The target was the contractile injection system protein of the VgrG/Pvc8 family from Xenorhabdus.

Target sequence: MFTLITENLPEQTFAVVDFSLNEPLSSPFRLEATLTCKTPEIDFADVLDKNVAFAVHRNGQVERQITGMVTHFSLQSTGRHRSHYHITIQPPLWRASPDSG

Starting nanobody, numbered sequentially rather than by an antibody scheme: QVQLQESGGGLVQAGGSLRLSCVASGRLSSSNYMVWFRQAPGKERKFVAAIFVTTTFYAESVKGRFTISRDNAKNTVHLQMNSLKPEDTAVYYCHSKNVVTGDEYWGKGTQVTVSS

The two are predicted to dock like this:
Amino acid sequence: MFTLITENLPEQTFAVVDFSLNEPLSSPFRLEATLTCKTPEIDFADVLDKNVAFAVHRNGQVERQITGMVTHFSLQSTGRHRSHYHITIQPPLWRASPDSG
Amino acid sequence: QVQLQESGGGLVQAGGSLRLSCVASGRLSSSNYMVWFRQAPGKERKFVAAIFVTTTFYAESVKGRFTISRDNAKNTVHLQMNSLKPEDTAVYYCHSKNVVTGDEYWGKGTQVTVSS
């Protein structure tokens, strides 16, 4: 079971359709995922540049967690009553200070 | 069945500190995230801080002043509130959601009042 939690949207539940995790030994990780959501249009400002936790669950326990920031968020397609999104997650250490607002 | 109980609210002067606690009676797992919300009179309930496993989230208005932490052995979540301002005055609610099952639980809230 894979889950993704975004900052400021605890009521929004994205379902993880698939993901790709790139973890080079000497480089920052990059996580790409396809998400689906039942809720009407998501405000991109509530997702982009926010903290996120990606988790692997096994038997009701978190087996692995990846913490990062959303660096890209886009609508891929709109289905009959579900929308599909693409999200890119990278380490928060590249995030600029507050005056970089 | 899980029940959440907040404590540690009260009256404090601006610039002061309070530490809120939320104790869960019942079984929570690492798939549960824990959230603090607050609601000022006549206002909508607003997100304050959350913790999922070791990942913390904060509303912009409290970053640098509030710290959330979790003690899984005691089924307890804390909110350390420093440099309190009158605008922090609200009822603070503890909330838990299991991100796998979708089960949600709410506490009854604890009043925090910050006097100028």
């Amino acid at each position: 079971m894979f889950t993704l939690i975004t900052e400021n949207l605890p009521e929004q539940t994205f379902a993880v359709v698939d993901f790709s995790l790139n973890e080079p030994l000497s480089s920052p990780f990059r996580l790409e995922a396809t998400l689906t959501c039942k809720t009407p249009e998501i405000d991109f400002a509530d997702v982009l540049d926010k903290n996120v936790a990606f988790a692997v669950h096994r038997n009701g326990q978190v087996e692995r967690q990846i913490t990062g920031m959303v660096t890209h968020f886009s609508l891929q397609s709109t289905g009959r009553h579900r929308s599909h999104y693409h999200i890119t997650i990278q380490p928060p250490l590249w995030r600029a200070s507050p005056d970089s607002g | 069945q899980v029940q959440l109980q907040e404590s540690g609210g009260g009256l404090v002067q601006a610039g002061g500190s309070l530490r809120l606690s939320c104790v869960a009676s019942g079984r929570l797992s690492s798939s549960n995230y824990m959230v603090w919300f607050r609601q000022a009179p006549g206002k909508e309930r607003k997100f304050v801080a959350a913790i999922f496993v070791t990942t913390t989230f904060y509303a912009e208005s409290v970053k640098g002043r509030f710290t959330i932490s979790r003690d899984n052995a005691k089924n307890t979540v804390h909110l350390q509130m420093n440099s309190l301002k009158p605008e922090d005055t609200a009822v603070y609610y503890c909330h838990s959601k299991n991100v796998v099952t979708g089960d949600e639980y709410w506490g009854k809230g604890t009043q925090v009042t910050v006097s100028s």

Every verdict on binding here, like every structure, came from computed predictions rather than measurement.

Round 1 tried T56P in the binder's CDR2, and predicted affinity stayed about level. The starting nanobody had no reliably placed position on the target, and the proline found no consistent partner there. The starting sequence remained the baseline.

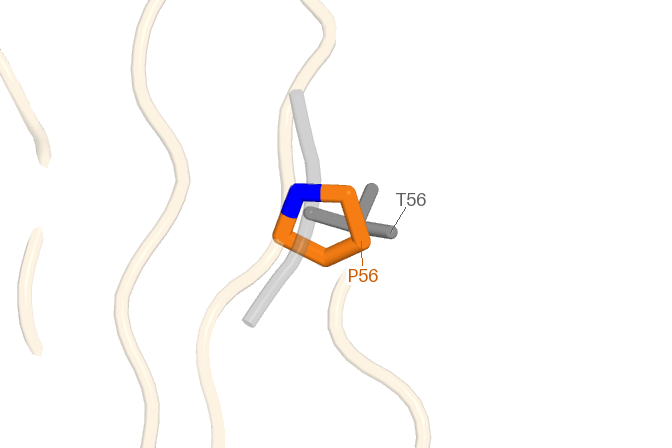
T56P is shown with the old side chain in gray and the new in orange, with no target residue (blue in the close-ups) near enough to be drawn. Only one of the repeated predictions is pictured each time, with dashes for its possible hydrogen bonds; the discussion ignores those that don't recur across predictions.

In round 2, S31R+T54S+V100I underperformed in silico. The changes added a positive charge to CDR1, trimmed a methyl group from CDR2 and added one to CDR3. Neither version docked convincingly, so no contact could explain the decline.

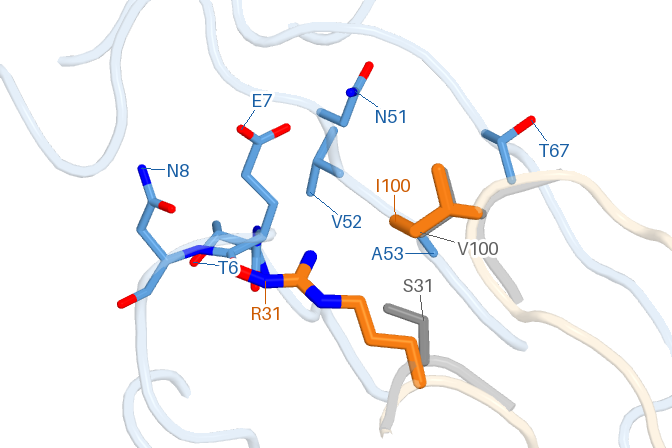
S31R and V100I appear with target T6, E7, N8, N51, V52, A53 and T67, the old binder overlaid on the new pose.

Round 3 made T55K, and the modelled interaction got weaker. A long, positively charged side chain replaced a small polar one in CDR2, but the binder's placement remained uncertain, as did the cause.

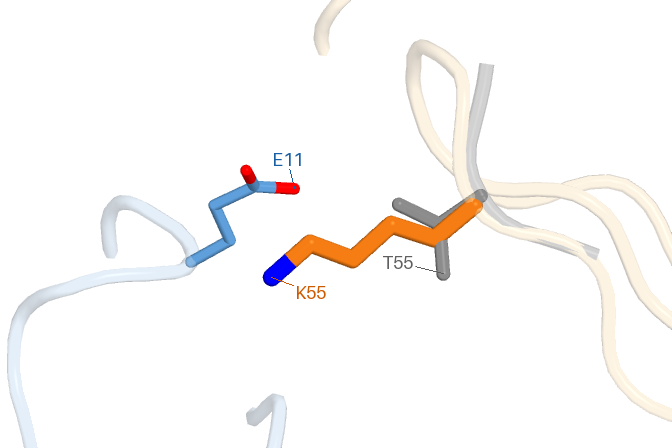
T55K appears with target E11, the old binder overlaid on the new pose.

With S30L+V99N in round 4, predicted affinity fell. CDR1 became more hydrophobic and CDR3 more polar, without yielding a complex reliable enough to interpret.

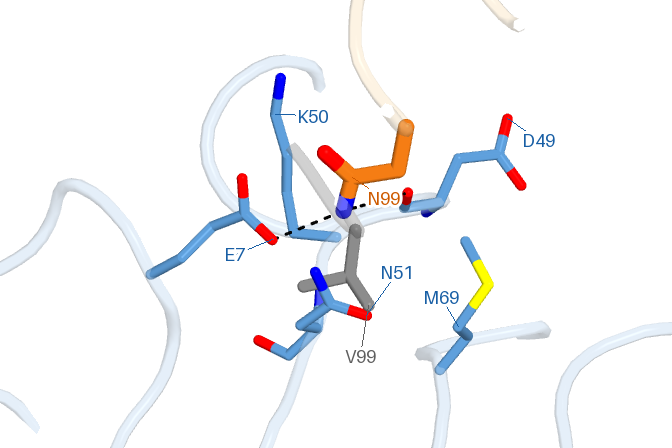
V99N appears with target E7, D49, K50, N51 and M69, the old binder overlaid on the new pose.

Round 5 combined S30T+S31N+F57V, which underperformed in silico. Two CDR1 serines grew larger and CDR2 gave up an aromatic ring. Again there were no trustworthy contacts to compare, and the starting sequence was still the baseline.

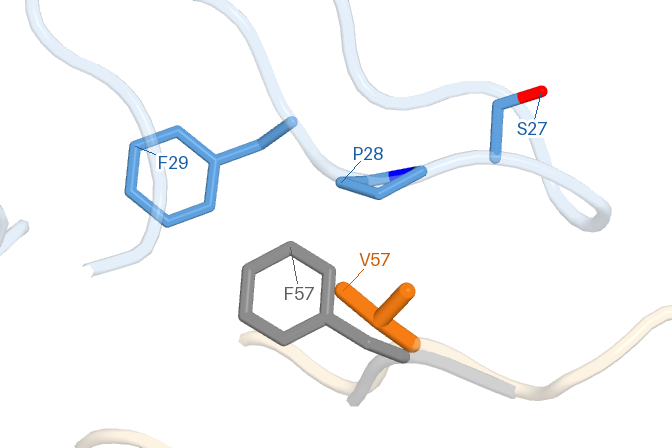
F57V appears with target S27, P28 and F29, the old binder overlaid on the new pose.

Round 6 introduced Y33Q+V35I+V99H, and the modelled interaction got far stronger. A well-defined complex emerged. In CDR1, Q33 rested against target I5 and I35 against target P10. In CDR3, H99 lay against target I5, E11 and T13, and hydrogen-bonded to T13 and the backbone of P10.

Histidine offers both a flat face and hydrogen-bonding nitrogens, which plausibly suited this partly hydrophobic, partly polar patch. The changes arrived together, however, so none could claim the gain alone. All three entered the baseline.

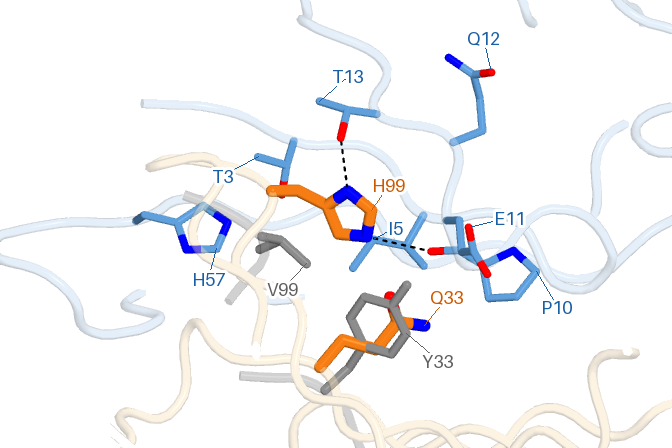
V99H and Y33Q are shown among target T3, I5, P10, E11, Q12, T13 and H57.

S30E+V100N followed in round 7, and predicted affinity fell steeply. Binder S30 had hydrogen-bonded to target Q61 and the backbone of V62, while binder V100 had leaned on target M1 and H57. The variant no longer docked reliably. Glutamate may have been too long for serine's close bonds, or asparagine too polar for valine's site.

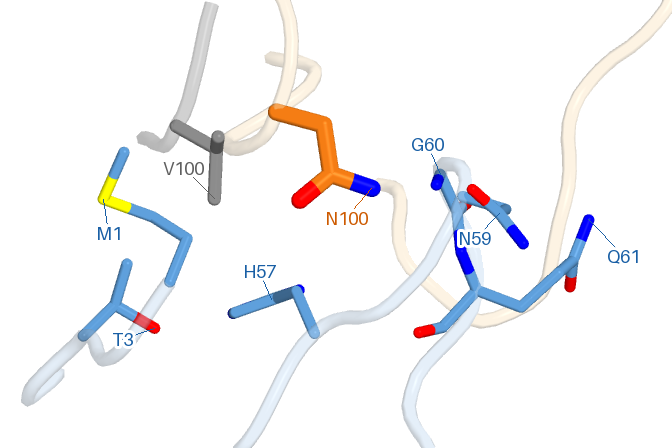
V100N is shown with target M1, T3, H57, N59, G60 and Q61, the variant superimposed on the baseline pose.

Round 8 tested Y58F+V100I, which outperformed the baseline in silico. In CDR2, Y58 had only grazed target E7, whereas F58 hydrogen-bonded to it through the binder's main chain, so the ring's role was probably indirect. I100 kept target M1 and H57 and also reached T3, consistent with its extra carbon filling a little space.

Both changes were carried forward, their shares unresolved. V100I had also been part of round 2's unsuccessful set, a reminder that a combination says little about each member.

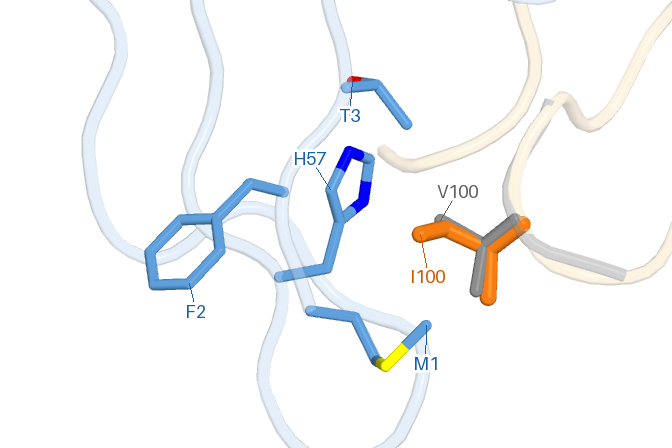
V100I is shown beside target M1, F2, T3 and H57.

In round 9, S29D+Q33E+K97Y made the modelled interaction much weaker. D29 still touched target G60 but lacked serine's hydrogen bond to its backbone. Where Q33 had met target I5, E33 put a negative charge near target E11, a likely source of repulsion.

Y97 actually gained contacts over the lysine, lying against target E11 and Q12 and hydrogen-bonding to Q12. Elsewhere, though, binder S30 lost its backbone bond to target Q61, and framework F37 and F47 lost their contacts with target E11 and P10, respectively.

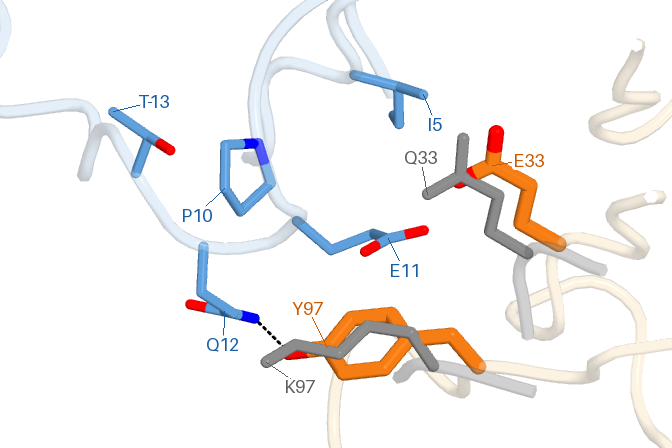
K97Y and Q33E are shown with target I5, P10, E11, Q12 and T13.

Round 10 brought T54V+F57L, and predicted affinity fell sharply. In CDR2, T54 had only brushed target Q65, but F57 had spread across target I5, E7, N51 and V52. No dependable complex remained. Losing the broad aromatic ring seemed the likelier cause, although the changes were not separated.

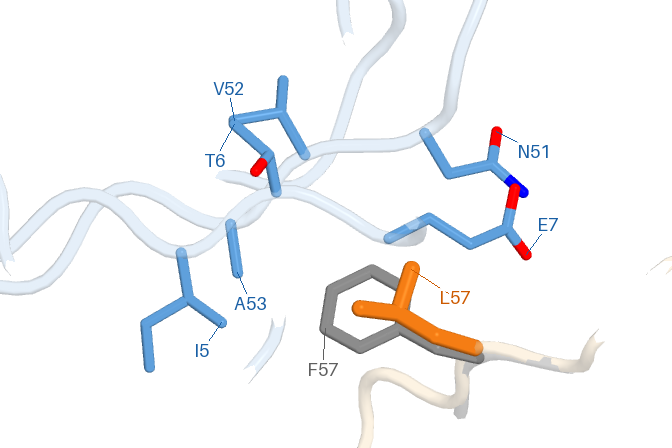
F57L is shown with target I5, T6, E7, N51, V52 and A53, the variant superimposed on the baseline pose.

F52W, alone in round 11, underperformed badly in silico. This CDR2 phenylalanine had nestled among I5, A55, H57 and V62 on the target's strands, and with tryptophan the binder's placement became uncertain. Both residues are aromatic, which suggested that the site could not accommodate the size or shape of the double ring.

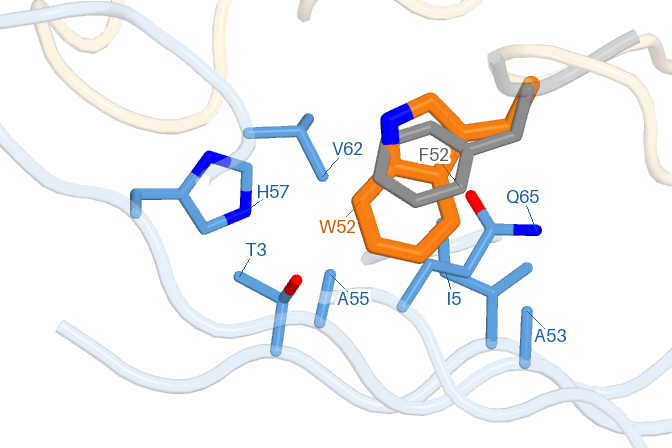
F52W is shown among target T3, I5, A53, A55, H57, V62 and Q65.

Round 12 paired F52P+I100L, and the modelled interaction got far weaker. The defined complex was lost, including F52's seat on the strands and I100's contacts with target M1, T3 and H57. Proline removes the aromatic ring and constrains the backbone, while leucine branches at a different carbon from isoleucine. Either could have spoiled the fit.

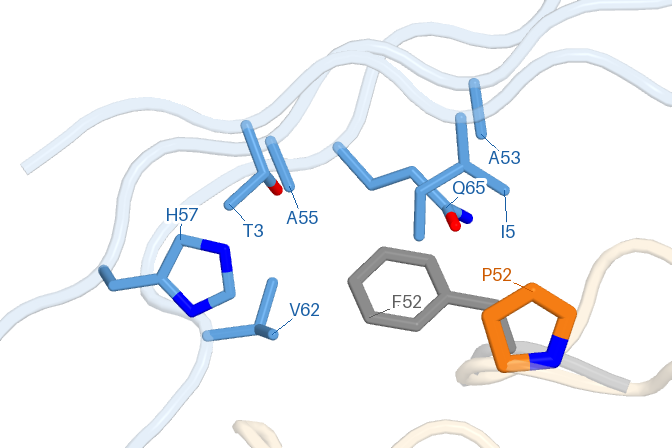
F52P is shown with target T3, I5, A53, A55, H57, V62 and Q65, the variant superimposed on the baseline pose.

After S31N+I100F in round 13, predicted affinity fell a long way. Binder S31 had hydrogen-bonded to target H57 and the backbone of G60, and I100 had touched that same histidine. The variant could not be placed with confidence, perhaps because larger side chains crowded this shared corner.

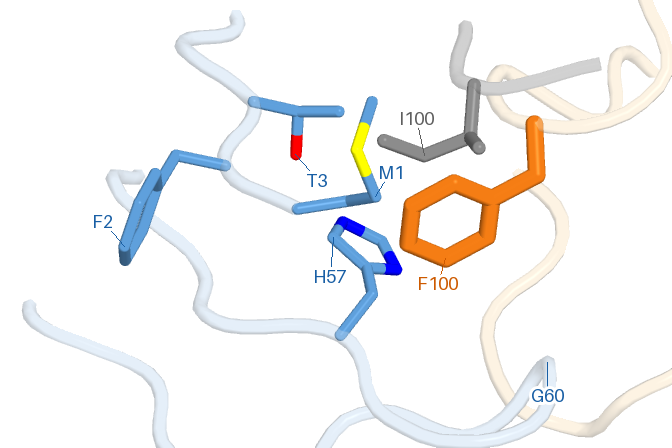
I100F is shown with target M1, F2, T3, H57 and G60, the variant superimposed on the baseline pose.

Round 14 tried I35T+K97Q, which underperformed in silico by a wide margin. I35 had covered target P10, whereas K97 had only skimmed target E11 and T13, and the variant had no settled position. Threonine may have been too small and polar a partner for the proline ring, though losing a positive charge near E11 could also have mattered.

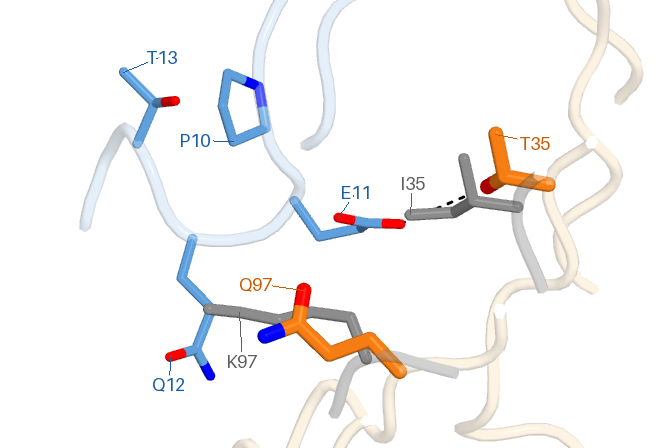
K97Q and I35T are shown with target P10, E11, Q12 and T13.

In round 15, I35V+F58Y+H99M left the modelled interaction much weaker. Two changes restored starting residues, the third replaced the histidine, and reliable docking disappeared. Methionine could not reproduce the ring's hydrogen bonding, and valine offered less surface for target P10. These seemed likelier causes than Y58, which had been compatible with the complex in round 6.

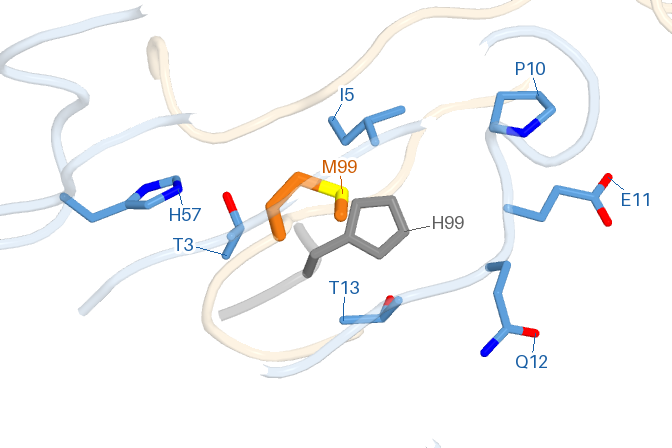
H99M is shown among target T3, I5, P10, E11, Q12, T13 and H57.

Round 16 made the single change Q33I, and predicted affinity rose. Glutamine had touched target I5, while isoleucine spanned both I5 and P10, probably a better match for these nonpolar side chains.

The surroundings adjusted too. Binder I35 gained contact with target E11, F47 with target N8 and H99 with target Q12, and binder E104 no longer sat close to the like charge of target E11. Q33I joined the baseline.

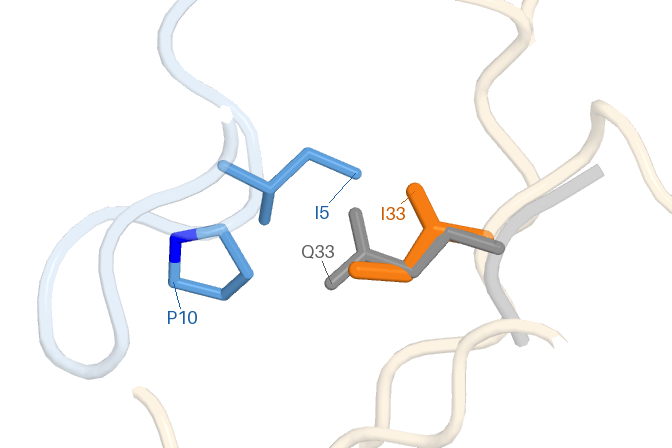
Q33I is shown beside target I5 and P10.

With I35W in round 17, the modelled interaction became far weaker. Isoleucine had fitted against target P10 and E11, and the tryptophan variant found no convincing position. Its much larger side chain probably lacked room against this target loop.

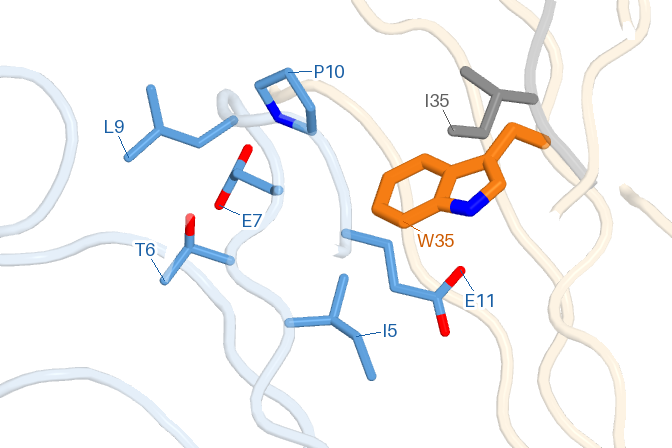
I35W is shown with target I5, T6, E7, L9, P10 and E11.

Round 18 tested F52G, and predicted affinity fell heavily. F52 had been touching target I5, A55, H57, V62 and Q65, and without it the complex was no longer well defined. Glycine presumably left a gap and loosened the loop. Together with the tryptophan and proline variants, this pointed to a site closely matched to phenylalanine.

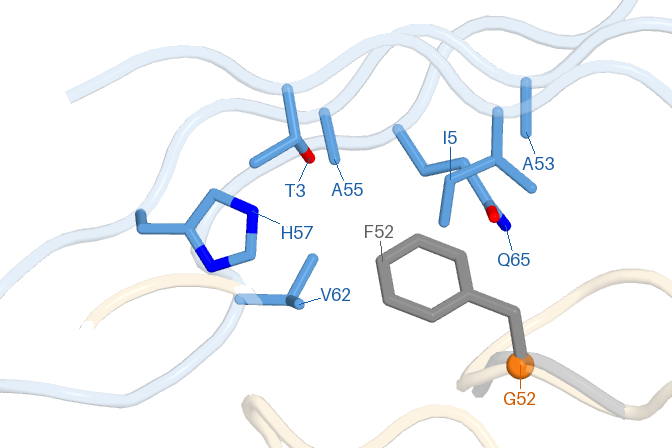
F52G is shown with target T3, I5, A53, A55, H57, V62 and Q65, the variant superimposed on the baseline pose.

The best design was the baseline from round 16, which differed from the start by Y33I+V35I+Y58F+V99H+V100I. It far outperformed the starting nanobody in silico and had a confidently predicted interface.

Final sequence: QVQLQESGGGLVQAGGSLRLSCVASGRLSSSNIMIWFRQAPGKERKFVAAIFVTTTFFAESVKGRFTISRDNAKNTVHLQMNSLKPEDTAVYYCHSKNHITGDEYWGKGTQVTVSS

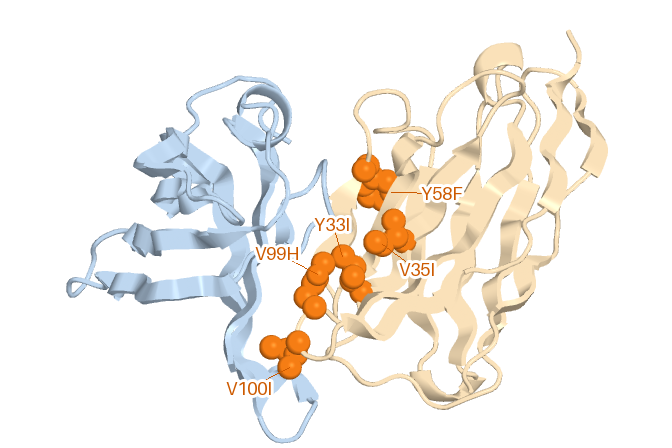
The whole final complex is shown with the target in pale blue, the binder in pale orange and the side chains that differ from the start as orange spheres.

The predictions favored a binder that covered target I5 and P10 with closely fitting, largely hydrophobic side chains. That meant isoleucine at binder positions 33 and 35, phenylalanine at 52 and 57, and a histidine at 99 that could also hydrogen-bond to the target loop from P10 to T13. Isoleucine at 100 extended the coverage to target M1, T3 and H57. Single changes supported the preferences at 33, 35 and 52, while the others rested on combinations.

Polar contacts completed the favored interface. Binder serines 29 to 31 bonded to target H57 and the stretch from G60 to V62, and T55 bonded to target Q65. Target E7 was held by the F58 backbone and a salt bridge from framework K63, with framework F37 and F47 lying against the same target loop.

The predictions disfavored tryptophan at 35 or 52 and removal of the ring at 52. Less certainly, they argued against an acid at 33 near target E11, larger replacements for the CDR1 serines, smaller residues at 35 or 57, loss of the histidine at 99, and polar, bulky or differently branched residues at 100.